# Fitting a nanobody to a GIY-YIG domain, side chain by side chain

How does a binder grip a surface where greasy side chains, charged groups and bare backbone lie side by side? Burying hydrocarbon usually pays, but a polar group that loses its water needs a new partner. This site on a bacterial GIY-YIG domain-containing protein posed that problem across strands, helices and loops.

Target sequence: MWHVYILKTKNGKLYTGITKDLTRRMRQHNSGNGGRFTRAFGFKKLLYSEIQPTRSHALKRESQIKTWPRNKKLTLVSKSPHPRKNS

Starting nanobody: QVQLVETGGGLVQPGGSLRLSCTASGFTIEYSQMNWVRQAPGKGLEWLSGIFPGGGSTYYADSVKGRFTISRDNAKNTLYLQMNSLQPDDTAVYFCARYLGFGAGTINIYWGQGTQVTVSS

In silico complex, binder last:
């Protein structure tokens, strides 16, 4: 199971990535060990995720999302379900 | 309230076809990742296919690729799984599943009740 995700940095930038372990990857980002982008700009929160059966599908979807303008990414985020935020 | 109701299961001979339906209420399926997942007797969950928000990109597990087709009708708020060339190994309970996202340290999924598919000669 692969994940495609969008996160927000502390300065409001959006980052798209993939991982096999979303729990571990978010811990890495939150502790400053998620890579240069979130170490440089600070991890604020995960905004969106989806699940994929294969790495190949995750890579294609990641590439697709990375081509989107910011407002299209934010529209996807805003229309998608948000666990625990509305419960 | 959110509901997912699967229909269309049953008994079918090997080589046969079935179309599963999942009618959603309480949310709009167009903007959720919707999935079909099955559980064979005594086995774990197998994620078969999904359709993503907006543009309708899809995935298929290798075990069903070419035989199963996921689709949705946004006007009816209904998800479909067309299953062709069914074999005894396809015998399982088939669930409609809404991916709700990642929160509280885990992925969150809303499950339908499931519908039984039995492929037997």
């Amino acid at each position: 199971m692969w994940h495609v995700y969008i996160l927000k940095t502390k300065n409001g930038k959006l980052y798209t990535g993939i991982t096999k372990d979303l729990t571990r990857r978010m811990r890495q980002h939150n502790s400053g060990n998620g890579g240069r982008f979130t170490r440089a700009f600070g991890f604020k929160k995960l905004l969106y995720s989806e699940i994929q059966p294969t790495r190949s599908h995750a890579l294609k979807r990641e590439s697709q999302i990375k081509t989107w303008p910011r407002n299209k990414k934010l529209t996807l985020v805003s229309k998608s379900p948000h666990p625990r935020k509305n419960s | 309230q959110v509901q997912l109701v699967e229909t269309g299961g049953g008994l079918v001979q090997p080589g046969g076809s079935l179309r599963l339906s999942c009618t959603a209420s309480g949310f709009t399926i167009e903007y959720s990742q919707m999935n079909w997942v099955r559980q064979a007797p005594g086995k774990g969950l197998e994620w078969l296919s999904g359709i993503f928000p907006g543009g309708g990109s899809t995935y298929y597990a290798d075990s069903v690729k070419g035989r199963f087709t996921i689709s949705r009708d946004n006007a009816k708020n209904t998800l479909y799984l067309q299953m062709n060339s069914l074999q005894p190994d396809d015998t399982a309970v088939y669930f409609c599943a809404r991916y709700l996202g990642f929160g509280a340290g885990t992925i969150n999924i809303y499950w339908g009740q499931g519908t039984q598919v039995t492929v037997s000669s």

Every structure and outcome here was computed, and none was measured in a lab. Residues are numbered sequentially along each chain, without an antibody scheme. Each trial was built on, and compared with, the best design so far.

## Trial 1: Ala104→Gly

Ala104→Gly pushed predicted binding upward and was carried forward. In the binder's CDR3 loop, alanine had only grazed target Arg84, and glycine made no lasting contact. The contacts did not explain the gain, though a more flexible backbone may have helped.

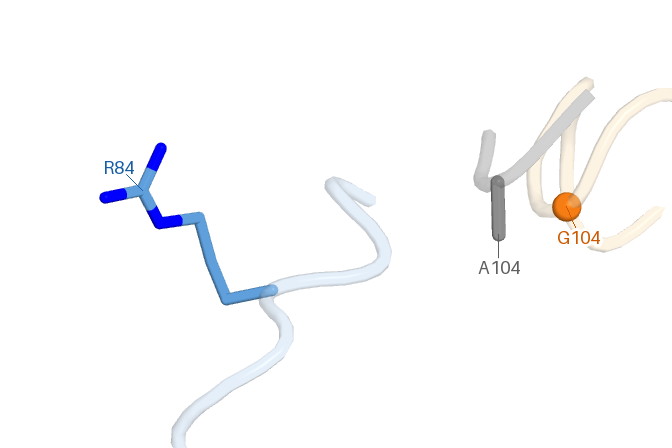
Ala104→Gly near target Arg84, with the old side chain in gray, the new in orange and target residues in blue. These views use one predicted model apiece and draw its polar contacts as dashes; the description keeps to bonds found in a majority of the models.

## Trial 2: Tyr31→Asp

Changing Tyr31→Asp loosened the binder's predicted hold. This CDR1 tyrosine had rested against Lys79 on a target helix, whereas aspartate merely brushed target Lys79, Ser80 and Pro81. An opposite charge was apparently no substitute for a ring lying against the lysine.

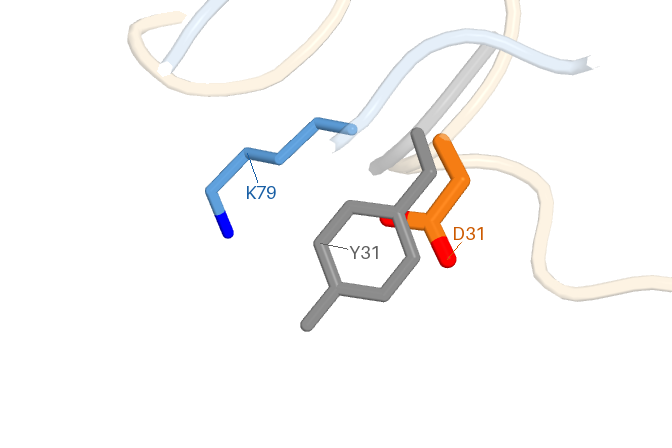
Tyr31→Asp beside target Lys79.

## Trial 3: Tyr31→Phe

Predicted affinity for the Tyr31→Phe variant went down. The ring still met target Lys79, but binder Phe52 lost contact with target Arg61, as it had in the aspartate variant. Tyrosine's hydroxyl may have mattered indirectly, since no hydrogen bond to the target accounted for the difference.

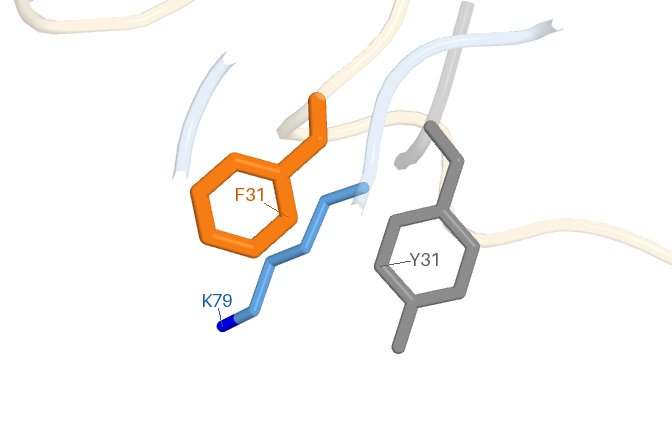
Tyr31→Phe beside target Lys79.

## Trial 4: Phe102→Asn

With Phe102→Asn, modelled binding weakened sharply. The CDR3 phenylalanine had nestled against target Leu22, Thr23 and Leu46, and the variant could not be placed reliably on the target. A small polar amide was probably a poor cover for this largely greasy patch.

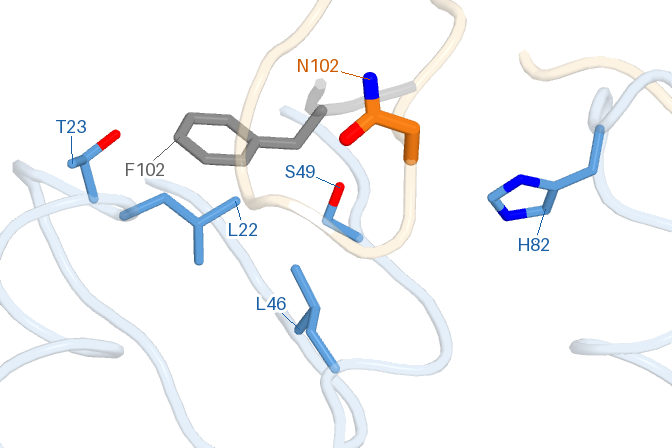
Phe102→Asn with target Leu22, Thr23, Leu46, Ser49 and His82.

## Trial 5: Tyr31→Arg

Tyr31→Arg drove predicted binding downward. Arginine only skimmed target residues Ser78 through Pro81, and binder Phe52 again parted from target Arg61. Losing the ring and bringing a positive charge near target Lys79 may both have hurt.

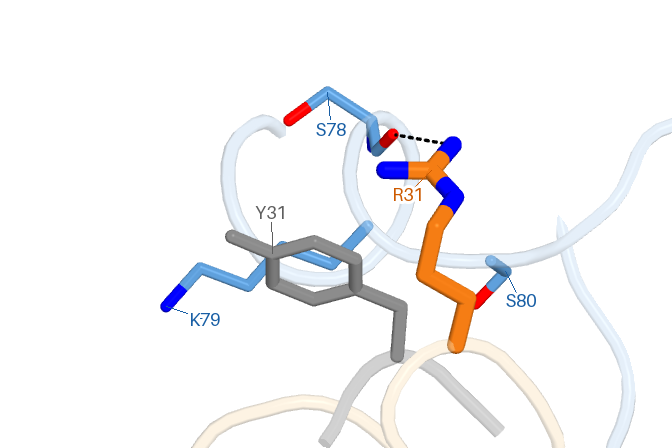
Tyr31→Arg near target Ser78, Lys79 and Ser80.

## Trial 6: Phe52→Tyr

The substitution Phe52→Tyr tightened the computed hold and was kept. The CDR2 ring stayed against target Glu50 and Gln52 while gaining hydrogen bonds to Gln52 and the Ile51 backbone. It left target Arg61, which now bonded to the backbone of binder Pro53. The added hydroxyl seemed to suit a strand that offered both packing surface and polar partners.

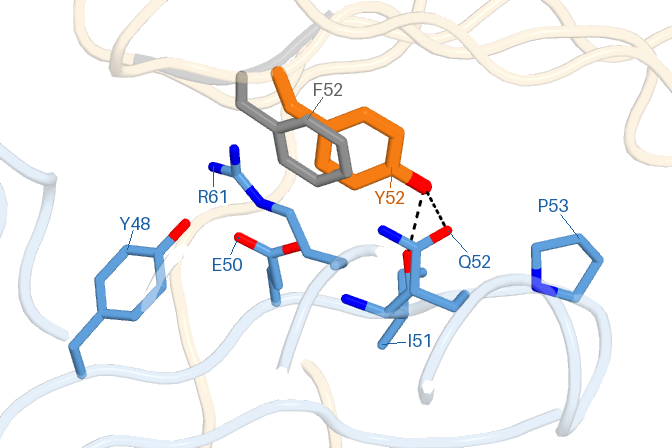
Phe52→Tyr among target Tyr48, Glu50, Ile51, Gln52, Pro53 and Arg61.

## Trial 7: Tyr59→Leu + Gly103→Phe

Predicted affinity fell for Tyr59→Leu + Gly103→Phe. In CDR2, leucine retained tyrosine's contacts with target Pro53 and His57, while the new CDR3 ring leaned on target Pro83. However, binder Tyr52 lost its hydrogen bond to target Gln52, and binder Trp47 left target Ile51 and Gln52. Neither substitution could be blamed alone.

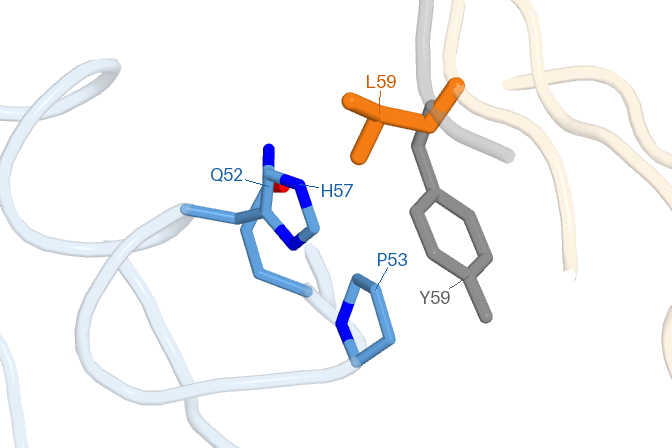
Tyr59→Leu with target Gln52, Pro53 and His57.

## Trial 8: Tyr99→Asn

With Tyr99→Asn, predicted binding became much weaker. This CDR3 tyrosine had lain along target Ser49, Glu50 and Ile51 and hydrogen-bonded to Ser49. No trustworthy bound arrangement emerged for the variant. Asparagine can form hydrogen bonds too, but probably lacked the reach and broad face needed here.

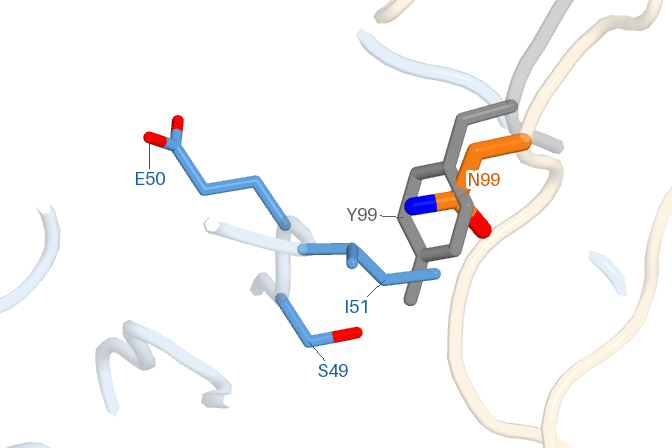
Tyr99→Asn beside target Ser49, Glu50 and Ile51.

## Trial 9: Tyr31→Trp + Gly103→Leu

Together, Tyr31→Trp + Gly103→Leu lifted modelled binding, and both joined the best design so far. Tryptophan spread across target Thr75, Leu76 and Lys79, where tyrosine had covered only the lysine. Leucine settled against target Pro83 and Arg84, a loop that glycine had scarcely reached. The backbone of binder Gly54 also gained a hydrogen bond to target Lys72. Broader packing plausibly helped, but the credit belonged to the pair.

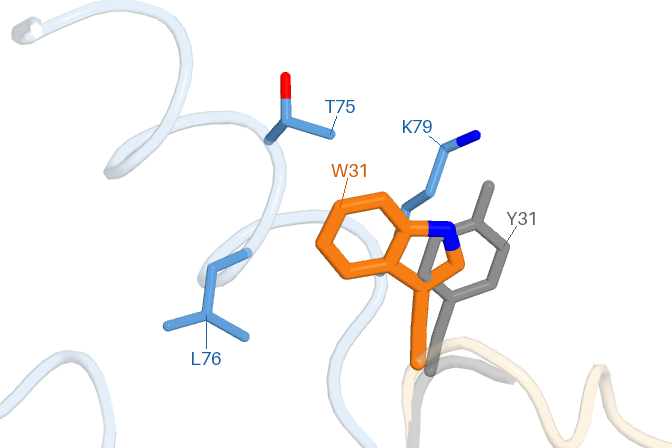
Tyr31→Trp with target Thr75, Leu76 and Lys79.

## Trial 10: Ile107→His

The change Ile107→His left the predicted grip looser. The CDR3 isoleucine had fitted against target Met1, His3 and Ile51, while histidine only grazed the latter two. Binder Tyr99 also lost its hydrogen bond and packing with target Ser49. This spot appeared to prefer branched hydrocarbon to a polar ring.

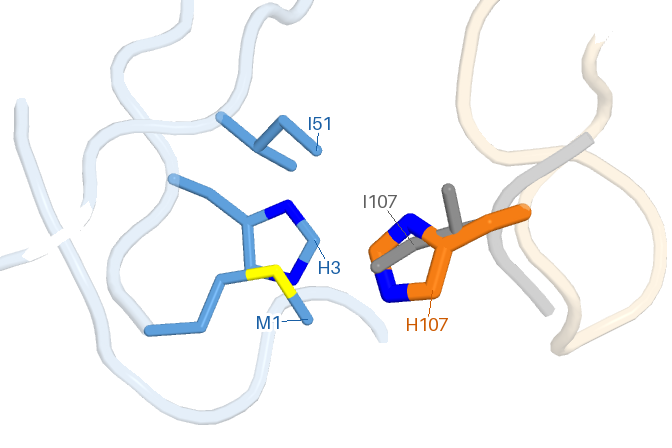
Ile107→His near target Met1, His3 and Ile51.

## Trial 11: Pro53→Arg

Computed affinity for the binder's Pro53→Arg variant dropped steeply. The CDR2 proline had touched target Leu76 while its backbone hydrogen-bonded to target Arg61. The variant's position on the target was uncertain, but a long cation could plausibly have crowded the leucine or repelled the arginine.

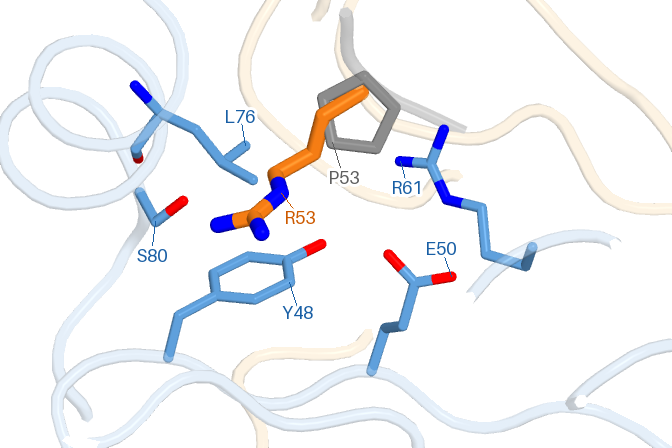
Pro53→Arg laid onto the earlier design's pose, with target Tyr48, Glu50, Arg61, Leu76 and Ser80.

## Trial 12: Gln33→Ile

With Gln33→Ile, expected binding weakened greatly. Glutamine in CDR1 had hydrogen-bonded to the backbone of target Ile51, and the variant yielded no dependable complex. Isoleucine's side chain cannot make that bond, which likely contributed.

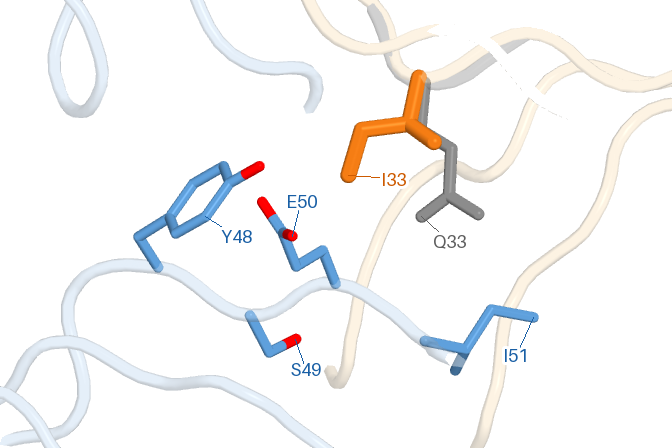
Gln33→Ile laid onto the earlier design's pose, with target Tyr48, Ser49, Glu50 and Ile51.

## Trial 13: Pro53→Ala

Pro53→Ala in the binder sent predicted binding far downward. Alanine made only glancing contact with target Leu76 and Ser80, and the backbone bond to target Arg61 disappeared. Proline's ring may have both filled space and held the loop in shape.

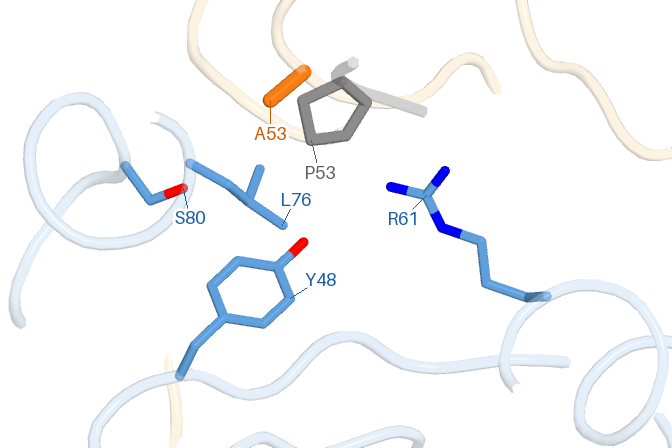
Pro53→Ala with target Tyr48, Arg61, Leu76 and Ser80.

## Trial 14: Gln33→Thr

Changing Gln33→Thr made the modelled hold much looser. Threonine brushed target Tyr48 and Glu50 without bonding to the Ile51 backbone, and binder Gly54 lost its bond to target Lys72. Polarity alone seemed insufficient without glutamine's length.

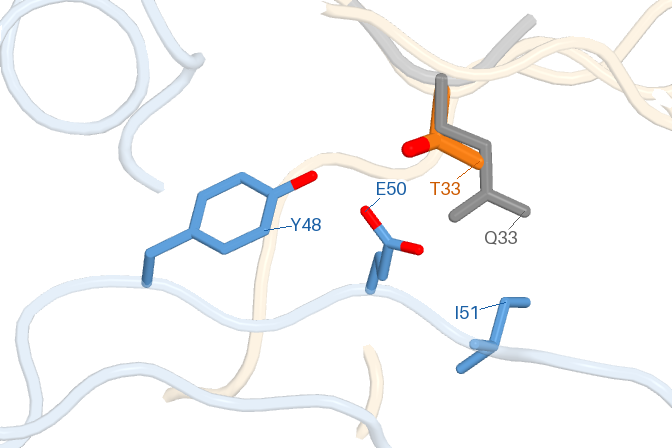
Gln33→Thr near target Tyr48, Glu50 and Ile51.

## Trial 15: Pro53→Gly

Predicted affinity plunged for the binder's Pro53→Gly variant. Glycine hardly reached target Arg61 and Leu76, and the backbone hydrogen bond was gone. Binder Trp47 also slipped off target Gln52 and Pro53. As with alanine, less bulk and more freedom probably unsettled the loop.

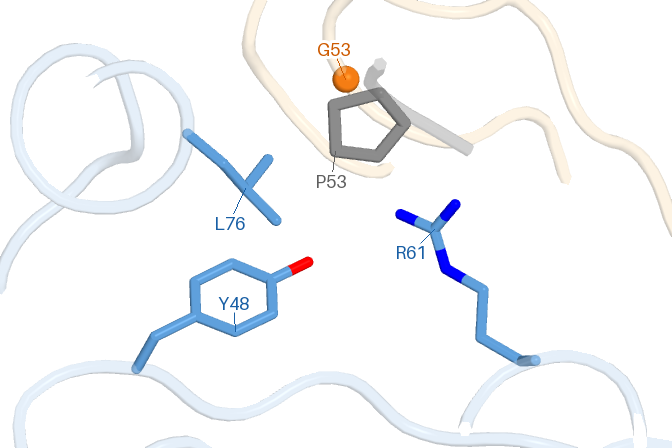
Pro53→Gly with target Tyr48, Arg61 and Leu76.

## Trial 16: Ser32→Tyr

With Ser32→Tyr, computed binding suffered badly. The new CDR1 ring pressed against target Pro81, which serine had only skimmed. Meanwhile, binder Arg98 lost that same proline, and binder Gly54 lost its bond to target Lys72. The added bulk may have displaced more useful contacts.

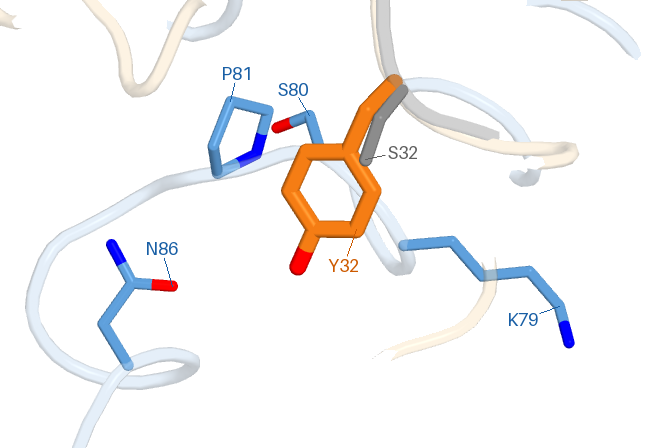
Ser32→Tyr near target Lys79, Ser80, Pro81 and Asn86.

## Trial 17: Pro53→Tyr

Pro53→Tyr in the binder pushed predicted binding sharply down. Tyrosine preserved both the backbone bond to target Arg61 and the contact with target Leu76. Yet binder Trp31 lost that leucine, and binder Trp47 left target Gln52 and Pro53. Taken with the other replacements, this suggested that proline's compact, rigid shape mattered beyond its own contacts.

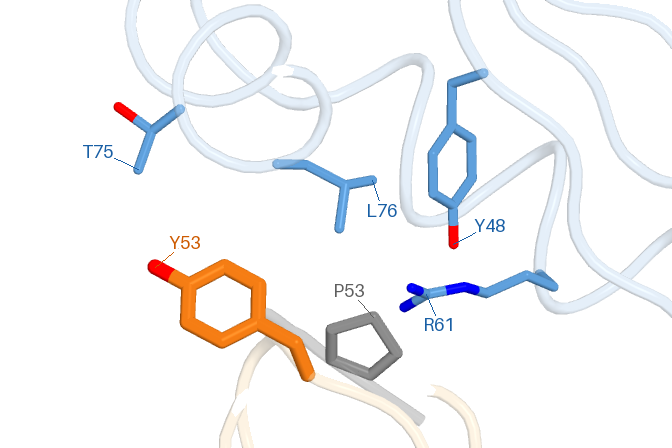
Pro53→Tyr with target Tyr48, Arg61, Thr75 and Leu76.

## Trial 18: Trp31→Tyr + Leu103→Val

The paired change Trp31→Tyr + Leu103→Val greatly loosened the predicted hold. Tyrosine kept only target Lys79, valine kept only target Pro83, and binder Gly54 lost its bond to target Lys72. Reduced coverage was a likely cause, although the two effects could not be separated.

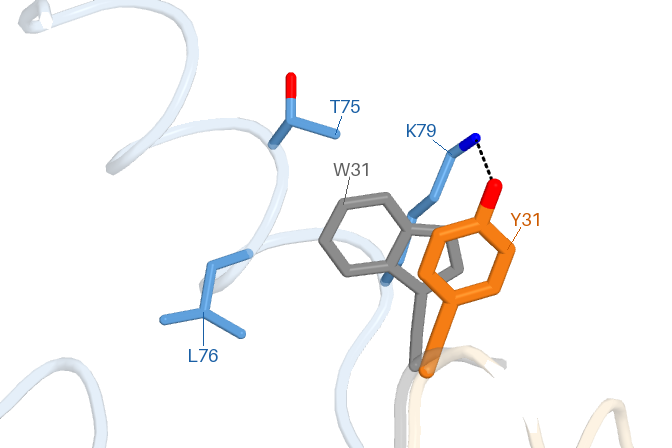
Trp31→Tyr with target Thr75, Leu76 and Lys79.

## Trial 19: Ser57→Gln + Leu100→Trp

Predicted affinity for Ser57→Gln + Leu100→Trp fell a long way. Both original residues had made only light contact. Glutamine in CDR2 now lay against target Arg61, tryptophan in CDR3 against target His82 and Pro83, and the backbone of binder Trp31 bonded to target Ser80. These added contacts did not explain the pair's loss.

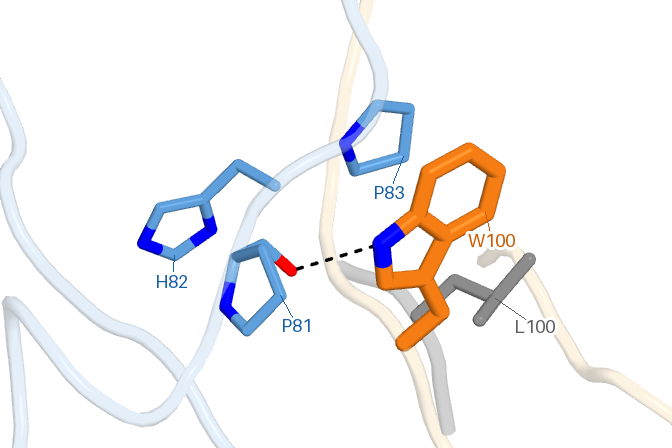
Leu100→Trp beside target Pro81, His82 and Pro83.

## The best design overall

The design from trial 9 ranked highest, with far better predicted binding than the start. It carried Tyr31→Trp + Phe52→Tyr + Gly103→Leu + Ala104→Gly.

Final nanobody: QVQLVETGGGLVQPGGSLRLSCTASGFTIEWSQMNWVRQAPGKGLEWLSGIYPGGGSTYYADSVKGRFTISRDNAKNTLYLQMNSLQPDDTAVYFCARYLGFLGGTINIYWGQGTQVTVSS

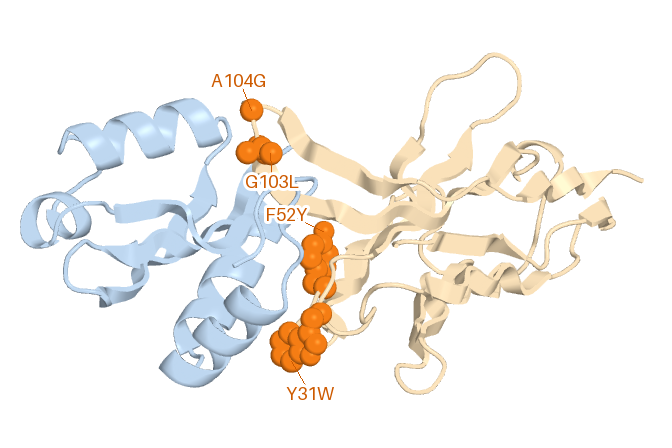
The final complex, with the target in pale blue, the binder in pale orange and side chains that differ from the start as orange spheres.

## What this target wants from a binder

Along the target strand from Ser49 to Gln52, the predictions favored side chains long enough to deliver hydrogen bonds: binder Gln33, plus Tyr52 and Tyr99, whose rings also supplied packing. Compact, rigid binder Pro53 was preferred between target Arg61 and Leu76.

Around that core, they favored hydrophobic cover, with binder Phe102 against target Leu22 and Thr23, and binder Ile107 against target Met1, His3 and Ile51. Binder Trp31 and Leu103 did well as a pair, covering a helix and a loop, while glycine was preferred to alanine at binder position 104.

The predictions argued against charge at binder position 31, polar replacements at 102 or 107, shorter side chains at 33 or 99, a bulky ring at 32, and every tested replacement of the proline at 53. Extra contact was no guarantee of better predicted binding, especially when neighboring residues lost theirs.